A tyrosine on one strand of the target, a YxeA family protein from Lactococcus lactis, sat at the heart of this site, between an isoleucine-rich patch and a polar turn. The binder was an antibody Fv. All structures and binding effects here were computed, not measured in a lab.

Target: MNYGTIPYYVQLTQDGKSEKITYNDGTSGTIYRYNLTGYDKSGKSQQVKLIESRILKHDAYLKAAYSKKENVISWEEVKKSEVPVAALEELNSRK

Starting Fv: VH: EVQLQQSGPELVKPGASVKISCKTSGYTFTLYTIYWVKQSLGKSLEWIGGNNTLIGTVTYKQFFKGKATLTVDKSSSTAYMELRSLTSEDSAVYYCARFPVLSTPSSDFWGQGTSVTVSS VL: DIVMTQSQKFMSTSVGDRVSVTCKSSQNVKKYLAWYQQKPGQSPKALIYSASTRASGVPDHFTGSGSGTDFTLTISNVQSADLAEYFCQQYYKGLSTFGGGTKLEIK

This is the structural model for those sequences.
Amino acid sequence: MNYGTIPYYVQLTQDGKSEKITYNDGTSGTIYRYNLTGYDKSGKSQQVKLIESRILKHDAYLKAAYSKKENVISWEEVKKSEVPVAALEELNSRK
Amino acid sequence: EVQLQQSGPELVKPGASVKISCKTSGYTFTLYTIYWVKQSLGKSLEWIGGNNTLIGTVTYKQFFKGKATLTVDKSSSTAYMELRSLTSEDSAVYYCARFPVLSTPSSDFWGQGTSVTVSS
Amino acid sequence: DIVMTQSQKFMSTSVGDRVSVTCKSSQNVKKYLAWYQQKPGQSPKALIYSASTRASGVPDHFTGSGSGTDFTLTISNVQSADLAEYFCQQYYKGLSTFGGGTKLEIK
């Protein structure tokens, strides 16, 4: 966990929104924007945002290091068994 | 606050390898390329290569292929450069710096530099 | 690799003068050109990105111009604090290179 961040757990139930973009070096590519509801170890919710260059594995669980200023600083895939119980309950009850 | 904190000075013998770390904080690591730059005493800046953490590509200036290896550890937001088969010509200050992949460049952040001295 | 040439290694000027530092690329780099200032004992600091856009907090007496292969950093109303070395850098298509640098002396 990065210092000064709070972990929020998400499940990738939708693909990211694709966007064609020109990078700062003049090359082009596609990014995928994820806007997700994550839950901390107590089940408290937070909107988290990810930008990736590829579609992430569907239904995967992620542990996202969140800060208020930068949103998600980093993330890692975790097993379902590694998700705190309160967070997993909230993820399973999603609308 | 954005910080790029480099590992300390290295005094090494010819033929050895060194691995310099660049620990980052205060920003989204995967939205920036980490560049590495060499500066010998009294000399110009030499771009070594960059690790684009969003796309996952590493690019090297031709001269540094085979000399430098750039890696990252996303879980610790840390970039690394390993220099192999060191000679006196590798003695320099080495900087890491970030460059935005997506957002328009408006400011830069550099590490404080890591001095490498190769002596017999 | 794209070669960046700064033909003047040293330049001497006086406070209040106008000086131009030039940079030429071996290939068309469009607008993907930055200028850096480096004072003795310090890390480099960006002045200009995208050939002509000042970095945040950079005084407006620094002006970048040019595109393609020929680029100029102009320092108007030179100050004693502008004593430094100036480098151009192309960053086109993911491979970057620096110019050899121009040392500005204030007499």

Numbering runs sequentially along each chain. Antibody residues carry VH or VL, and unprefixed residues are the target's. Initially that tyrosine, Y23, lay against VH I55, VH V101 and VH L102. CDR-H3 and the light chain held the N24-D25 turn, VH L31 and VH L54 covered I51, and VH T28 reached V72 and I73.

Step 1 combined VH L54V, VH V101E and VL Y92V. I'd call that a heavy loser for predicted binding. No reliable pose emerged, so I can only infer that shortening the leucine on I51, or putting a charge where valine had met Y23, was costly. The starting Fv remained the current lead.

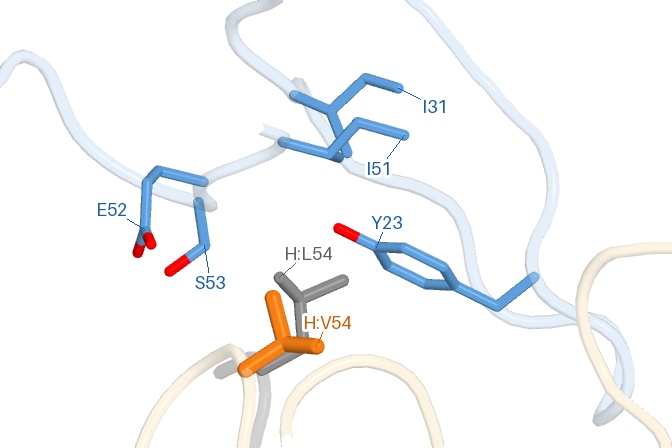
VH L54V laid onto the earlier pose near Y23, I51 and E52, with the old side chain gray, the new one orange and target residues blue. Dashes in these pictures mark polar contacts in a single prediction; the text goes by what most predictions agree on, which may be fewer bonds.

Step 2 tried VH L54F with VH S103K. The predicted effect on binding was an improvement. Phenylalanine kept leucine's contacts and added packing against Y23, I31 and S53. The lysine lost a backbone hydrogen bond to N24, and VH L102 slipped off I21 and I31, so the broad ring seemed the likelier contributor. Both mutations were carried forward.

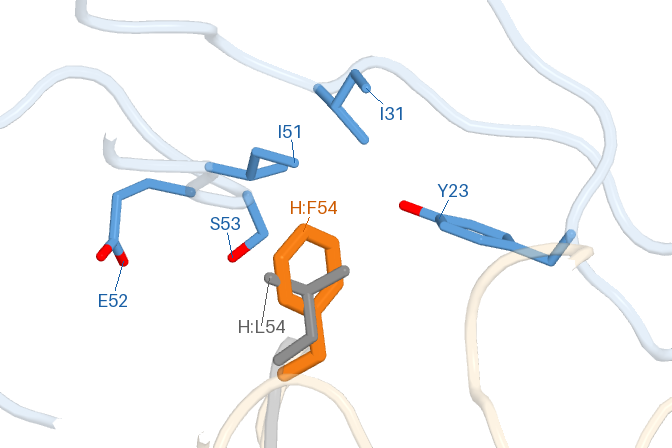
VH L54F among Y23, I31, I51, E52 and S53.

Step 3, VH P100H with VL G94R, presumably left the Fv inferior to the current lead in modelled binding. Histidine preserved the backbone hydrogen bond to N24, but arginine lost glycine's bond to D25. That loss, or giving up proline's rigidity, may have loosened the hold on the turn.

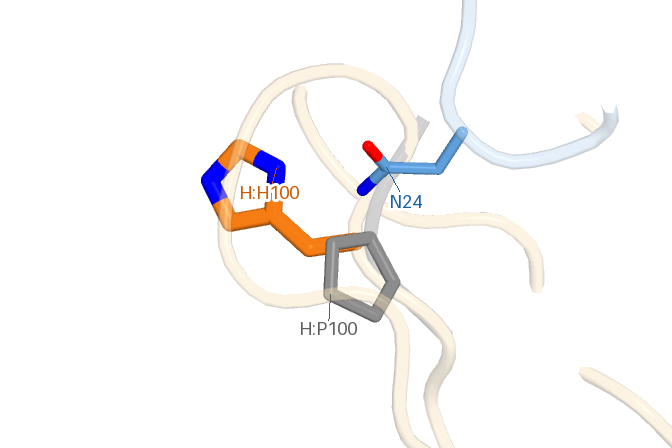
VH P100H beside N24.

In step 4, the variant with VL Y92K and VL G94A was predicted to associate less readily than the current lead. Lysine only grazed D25, as tyrosine had, and alanine kept the backbone bond to it. VL K93, between them, lost its contact with T27, suggesting a shift in the loop.

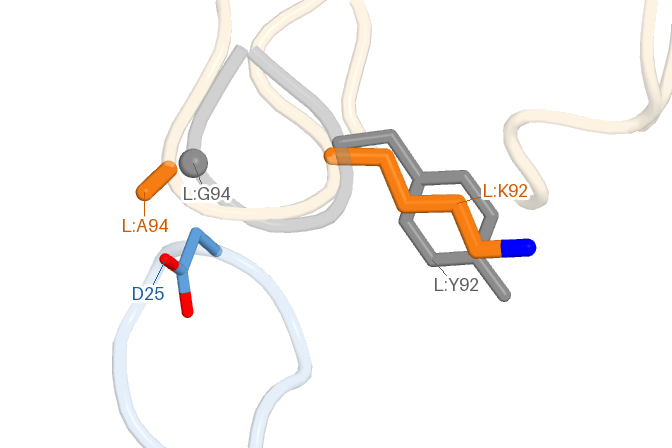
VL G94A and VL Y92K near D25.

Step 5 paired VH L31Y with the reversion VH F54L, which I'd call a predicted loser for binding. Tyrosine made fuller contact with I51, but the restored leucine packed only against E52, though its backbone bond to S53 survived. Losing the ring's wide coverage probably outweighed anything the tyrosine offered.

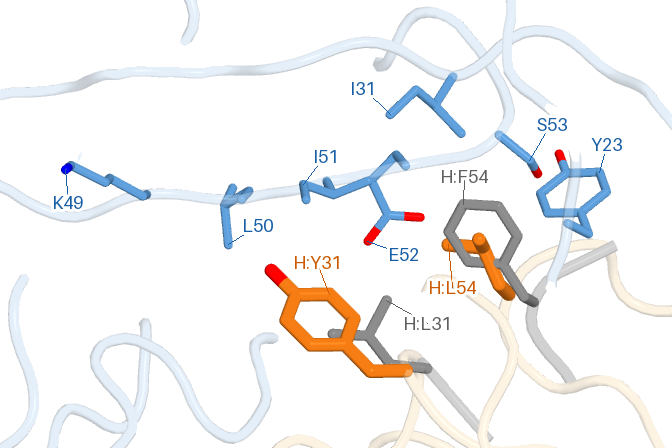
VH F54L and VH L31Y around Y23, I31, I51 and E52.

Step 6 introduced VH F54Y and VL Y91I. The computed effect on binding was a large reduction, with no trustworthy pose to inspect. The added hydroxyl may have been expensive to bury among the isoleucines. VL Y91 had only brushed N24 and D25, but could have supported neighbouring loops.

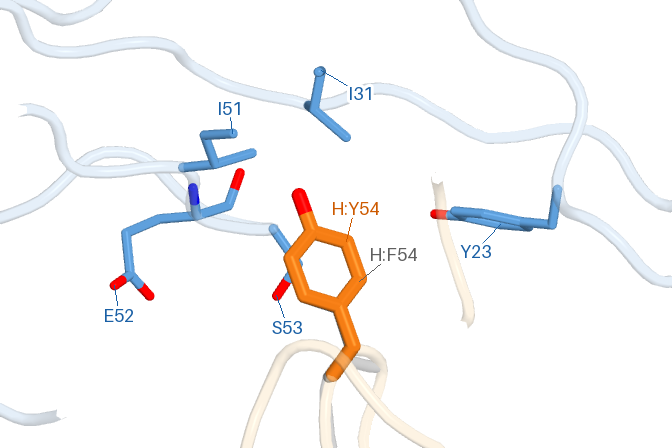
VH F54Y with Y23, I31, I51, E52 and S53.

Step 7 brought VH Y27W, VH V101Y and VL G94R. In terms of expected binding, they made the Fv far inferior to the current lead. VH Y101 added contact with D25 and a hydrogen bond to T27, the other two positions changed little, and VH I55 came off Y23. Those contacts didn't explain so large a drop.

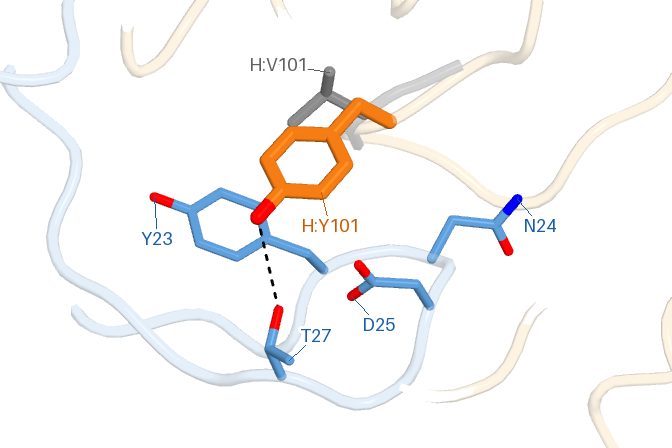
VH V101Y beside Y23, N24, D25 and T27.

With VH F54Y and VH I55R, step 8 gave a variant predicted to associate far less readily. Yet the packing survived, tyrosine added hydrogen bonds to the E52 and S53 backbone, and arginine bonded to T27. Polar groups must shed water to enter an interface, and these bonds perhaps failed to repay that cost.

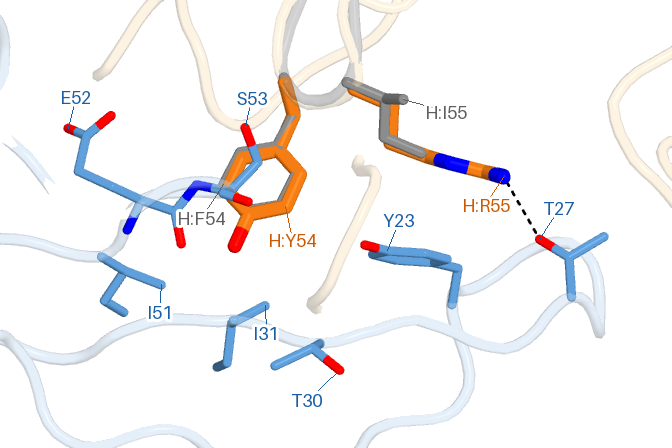
VH F54Y and VH I55R near Y23, T27, E52 and S53.

Step 9 made VH T28S, VH I55F and VH P100G, and I'd call the set a big loser in modelled binding. Serine moved a hydrogen bond from the backbone of V72 to that of I73, phenylalanine added contact with S53, and glycine still bonded to N24. Little was visibly lost, though swapping proline for glycine might have made CDR-H3 too flexible.

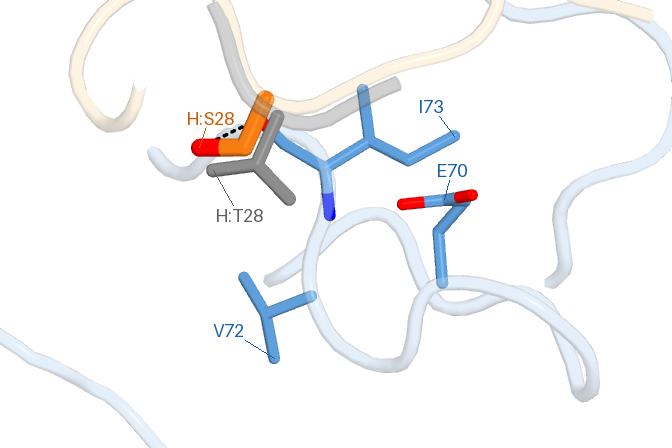
VH T28S near E70, V72 and I73.

Step 10 tested VH L102R with VL Y32N. Judged against the current lead, the effect was a steep fall in predicted binding, and the complex couldn't be placed with confidence. Leucine had rested on Y23, and tyrosine had covered N24, D25 and G26. A charged chain and a small amide were probably poor substitutes for those surfaces.

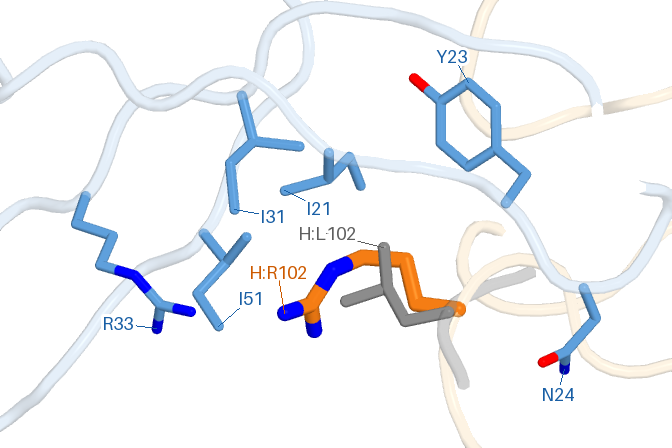
VH L102R among I21, Y23, I31 and I51.

Step 11, VH G26W with VH I55P, presumably made a far inferior binder, going by the prediction. Tryptophan reached M1 and VH L102 regained I21, but proline gave up Y23, and neighbouring VH F54 lost its backbone bond to S53. Proline restricts backbone geometry and may have distorted CDR-H2.

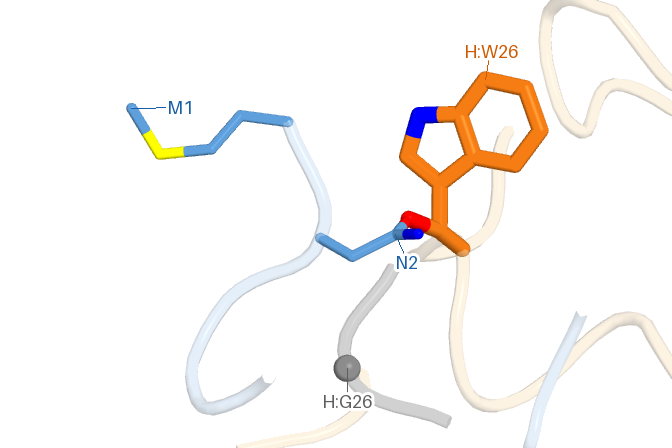
VH G26W near M1 and N2, with the old binder laid onto the new pose.

Step 12 combined VH T28N, VH L31Y and VH T57K, and this variant was predicted to associate more readily. Asparagine hydrogen-bonded to the backbone of both V72 and I73, where threonine had bonded only to V72. Tyrosine lay against I51 and bonded to its backbone, while VH position 57 made no lasting contact before or after. Satisfying exposed backbone groups plausibly helped, though no mutation was isolated. All three joined the current lead.

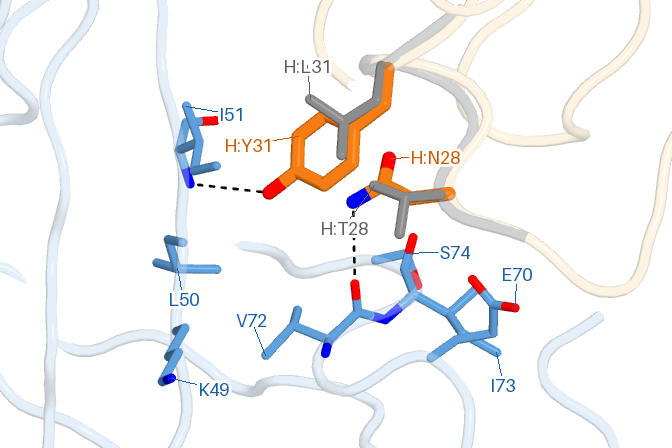
VH T28N and VH L31Y near I51, V72 and I73.

Step 13 tried VH N28I, VH Y31R and VH L102Y. I'd call it a loser for predicted binding. The first two still touched I73 and I51 but lost their hydrogen bonds to the target backbone, which supported the idea that those bonds mattered. The new tyrosine added contact with I21, but its own effect couldn't be separated.

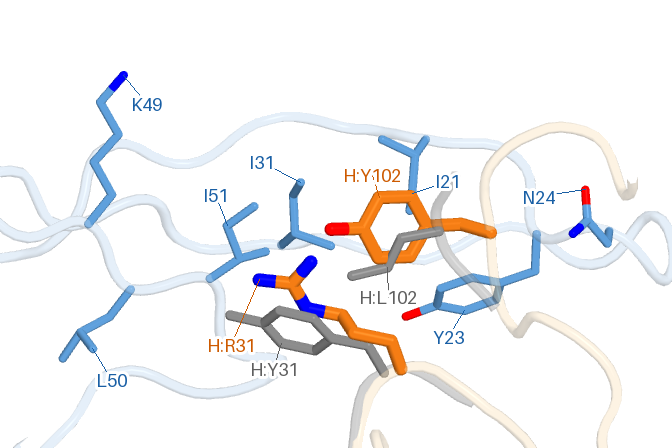
VH L102Y and VH Y31R near I21, Y23 and I51.

Step 14 paired VH G56D with VH L102F, and the computed effect on binding was an improvement. Aspartate formed a salt bridge with the target's R54, where glycine had made no stable contact. Phenylalanine kept Y23 and I51 and extended to I21. Either the charge pairing or the larger nonpolar surface could have been responsible, and both mutations were kept.

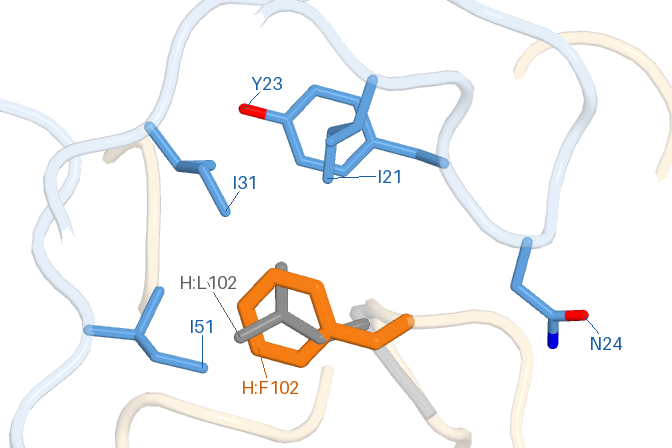
VH L102F among I21, Y23, I31 and I51.

Step 15 introduced VH Y27T and VL Y92D, which in terms of expected binding left the Fv inferior to the current lead. Threonine gained a hydrogen bond to E70 and VH F99 met N24, but VH K103 traded its packing along T22, Y23 and N24 for a backbone bond to N24. The new aspartate also sat near D25, where like charges may have repelled.

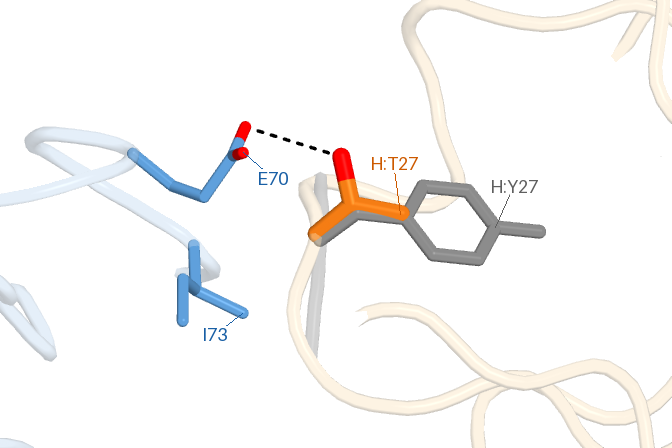
VH Y27T beside E70 and I73.

In step 16, the variant with VH F54W and VL Y91F was predicted to associate about as readily as the current lead. Tryptophan covered the same residues, gaining a hydrogen bond to Y23 but losing the one to S53. VL F91 eased away from N24 and D25, and CDR-H3 rearranged its contacts around N24. Gains and losses may have cancelled, and neither mutation was kept.

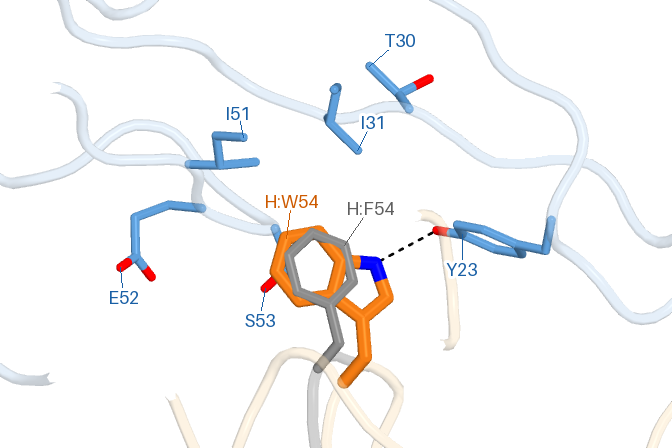
VH F54W among Y23, I31, I51, E52 and S53.

The best design overall came from step 14 and carried VH T28N, VH L31Y, VH L54F, VH G56D, VH T57K, VH L102F and VH S103K. It was predicted to bind far better than the start, with a confidently modelled interface.

Final Fv: VH: EVQLQQSGPELVKPGASVKISCKTSGYNFTYYTIYWVKQSLGKSLEWIGGNNTFIDKVTYKQFFKGKATLTVDKSSSTAYMELRSLTSEDSAVYYCARFPVFKTPSSDFWGQGTSVTVSS VL: DIVMTQSQKFMSTSVGDRVSVTCKSSQNVKKYLAWYQQKPGQSPKALIYSASTRASGVPDHFTGSGSGTDFTLTISNVQSADLAEYFCQQYYKGLSTFGGGTKLEIK

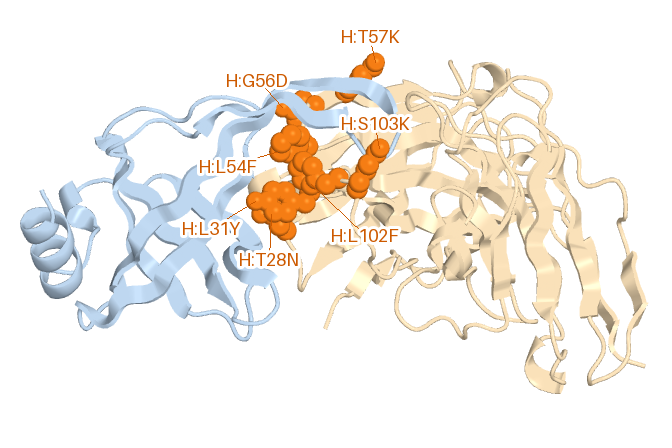
The final complex, with the target pale blue, the binder pale orange and side chains that differ from the start as orange spheres.

For this target, the predictions favored nonpolar rings over I21, Y23, I31 and I51, supplied by VH F54 and VH F102, with tryptophan apparently tolerated at VH 54. Around that patch they favored polar groups with definite partners: VH N28 and VH Y31 on the backbone of V72 and I51, and VH D56 opposite R54. The stretch around the N24-D25 turn was held by backbone hydrogen bonds from VH P100, VH V101, VL K93 and VL G94, with VH K103, VL Y32 and VL Y91 packed alongside.

Because mutations always came in groups, the warnings are tentative. The predictions went against smaller side chains or tyrosine at VH 54, charges at VH 101 or VH 102, and replacements of VH I55, VH P100, VL Y92 or VL G94. Extra hydrogen bonds alone were no guarantee, since several variants gained them and still fell in predicted binding.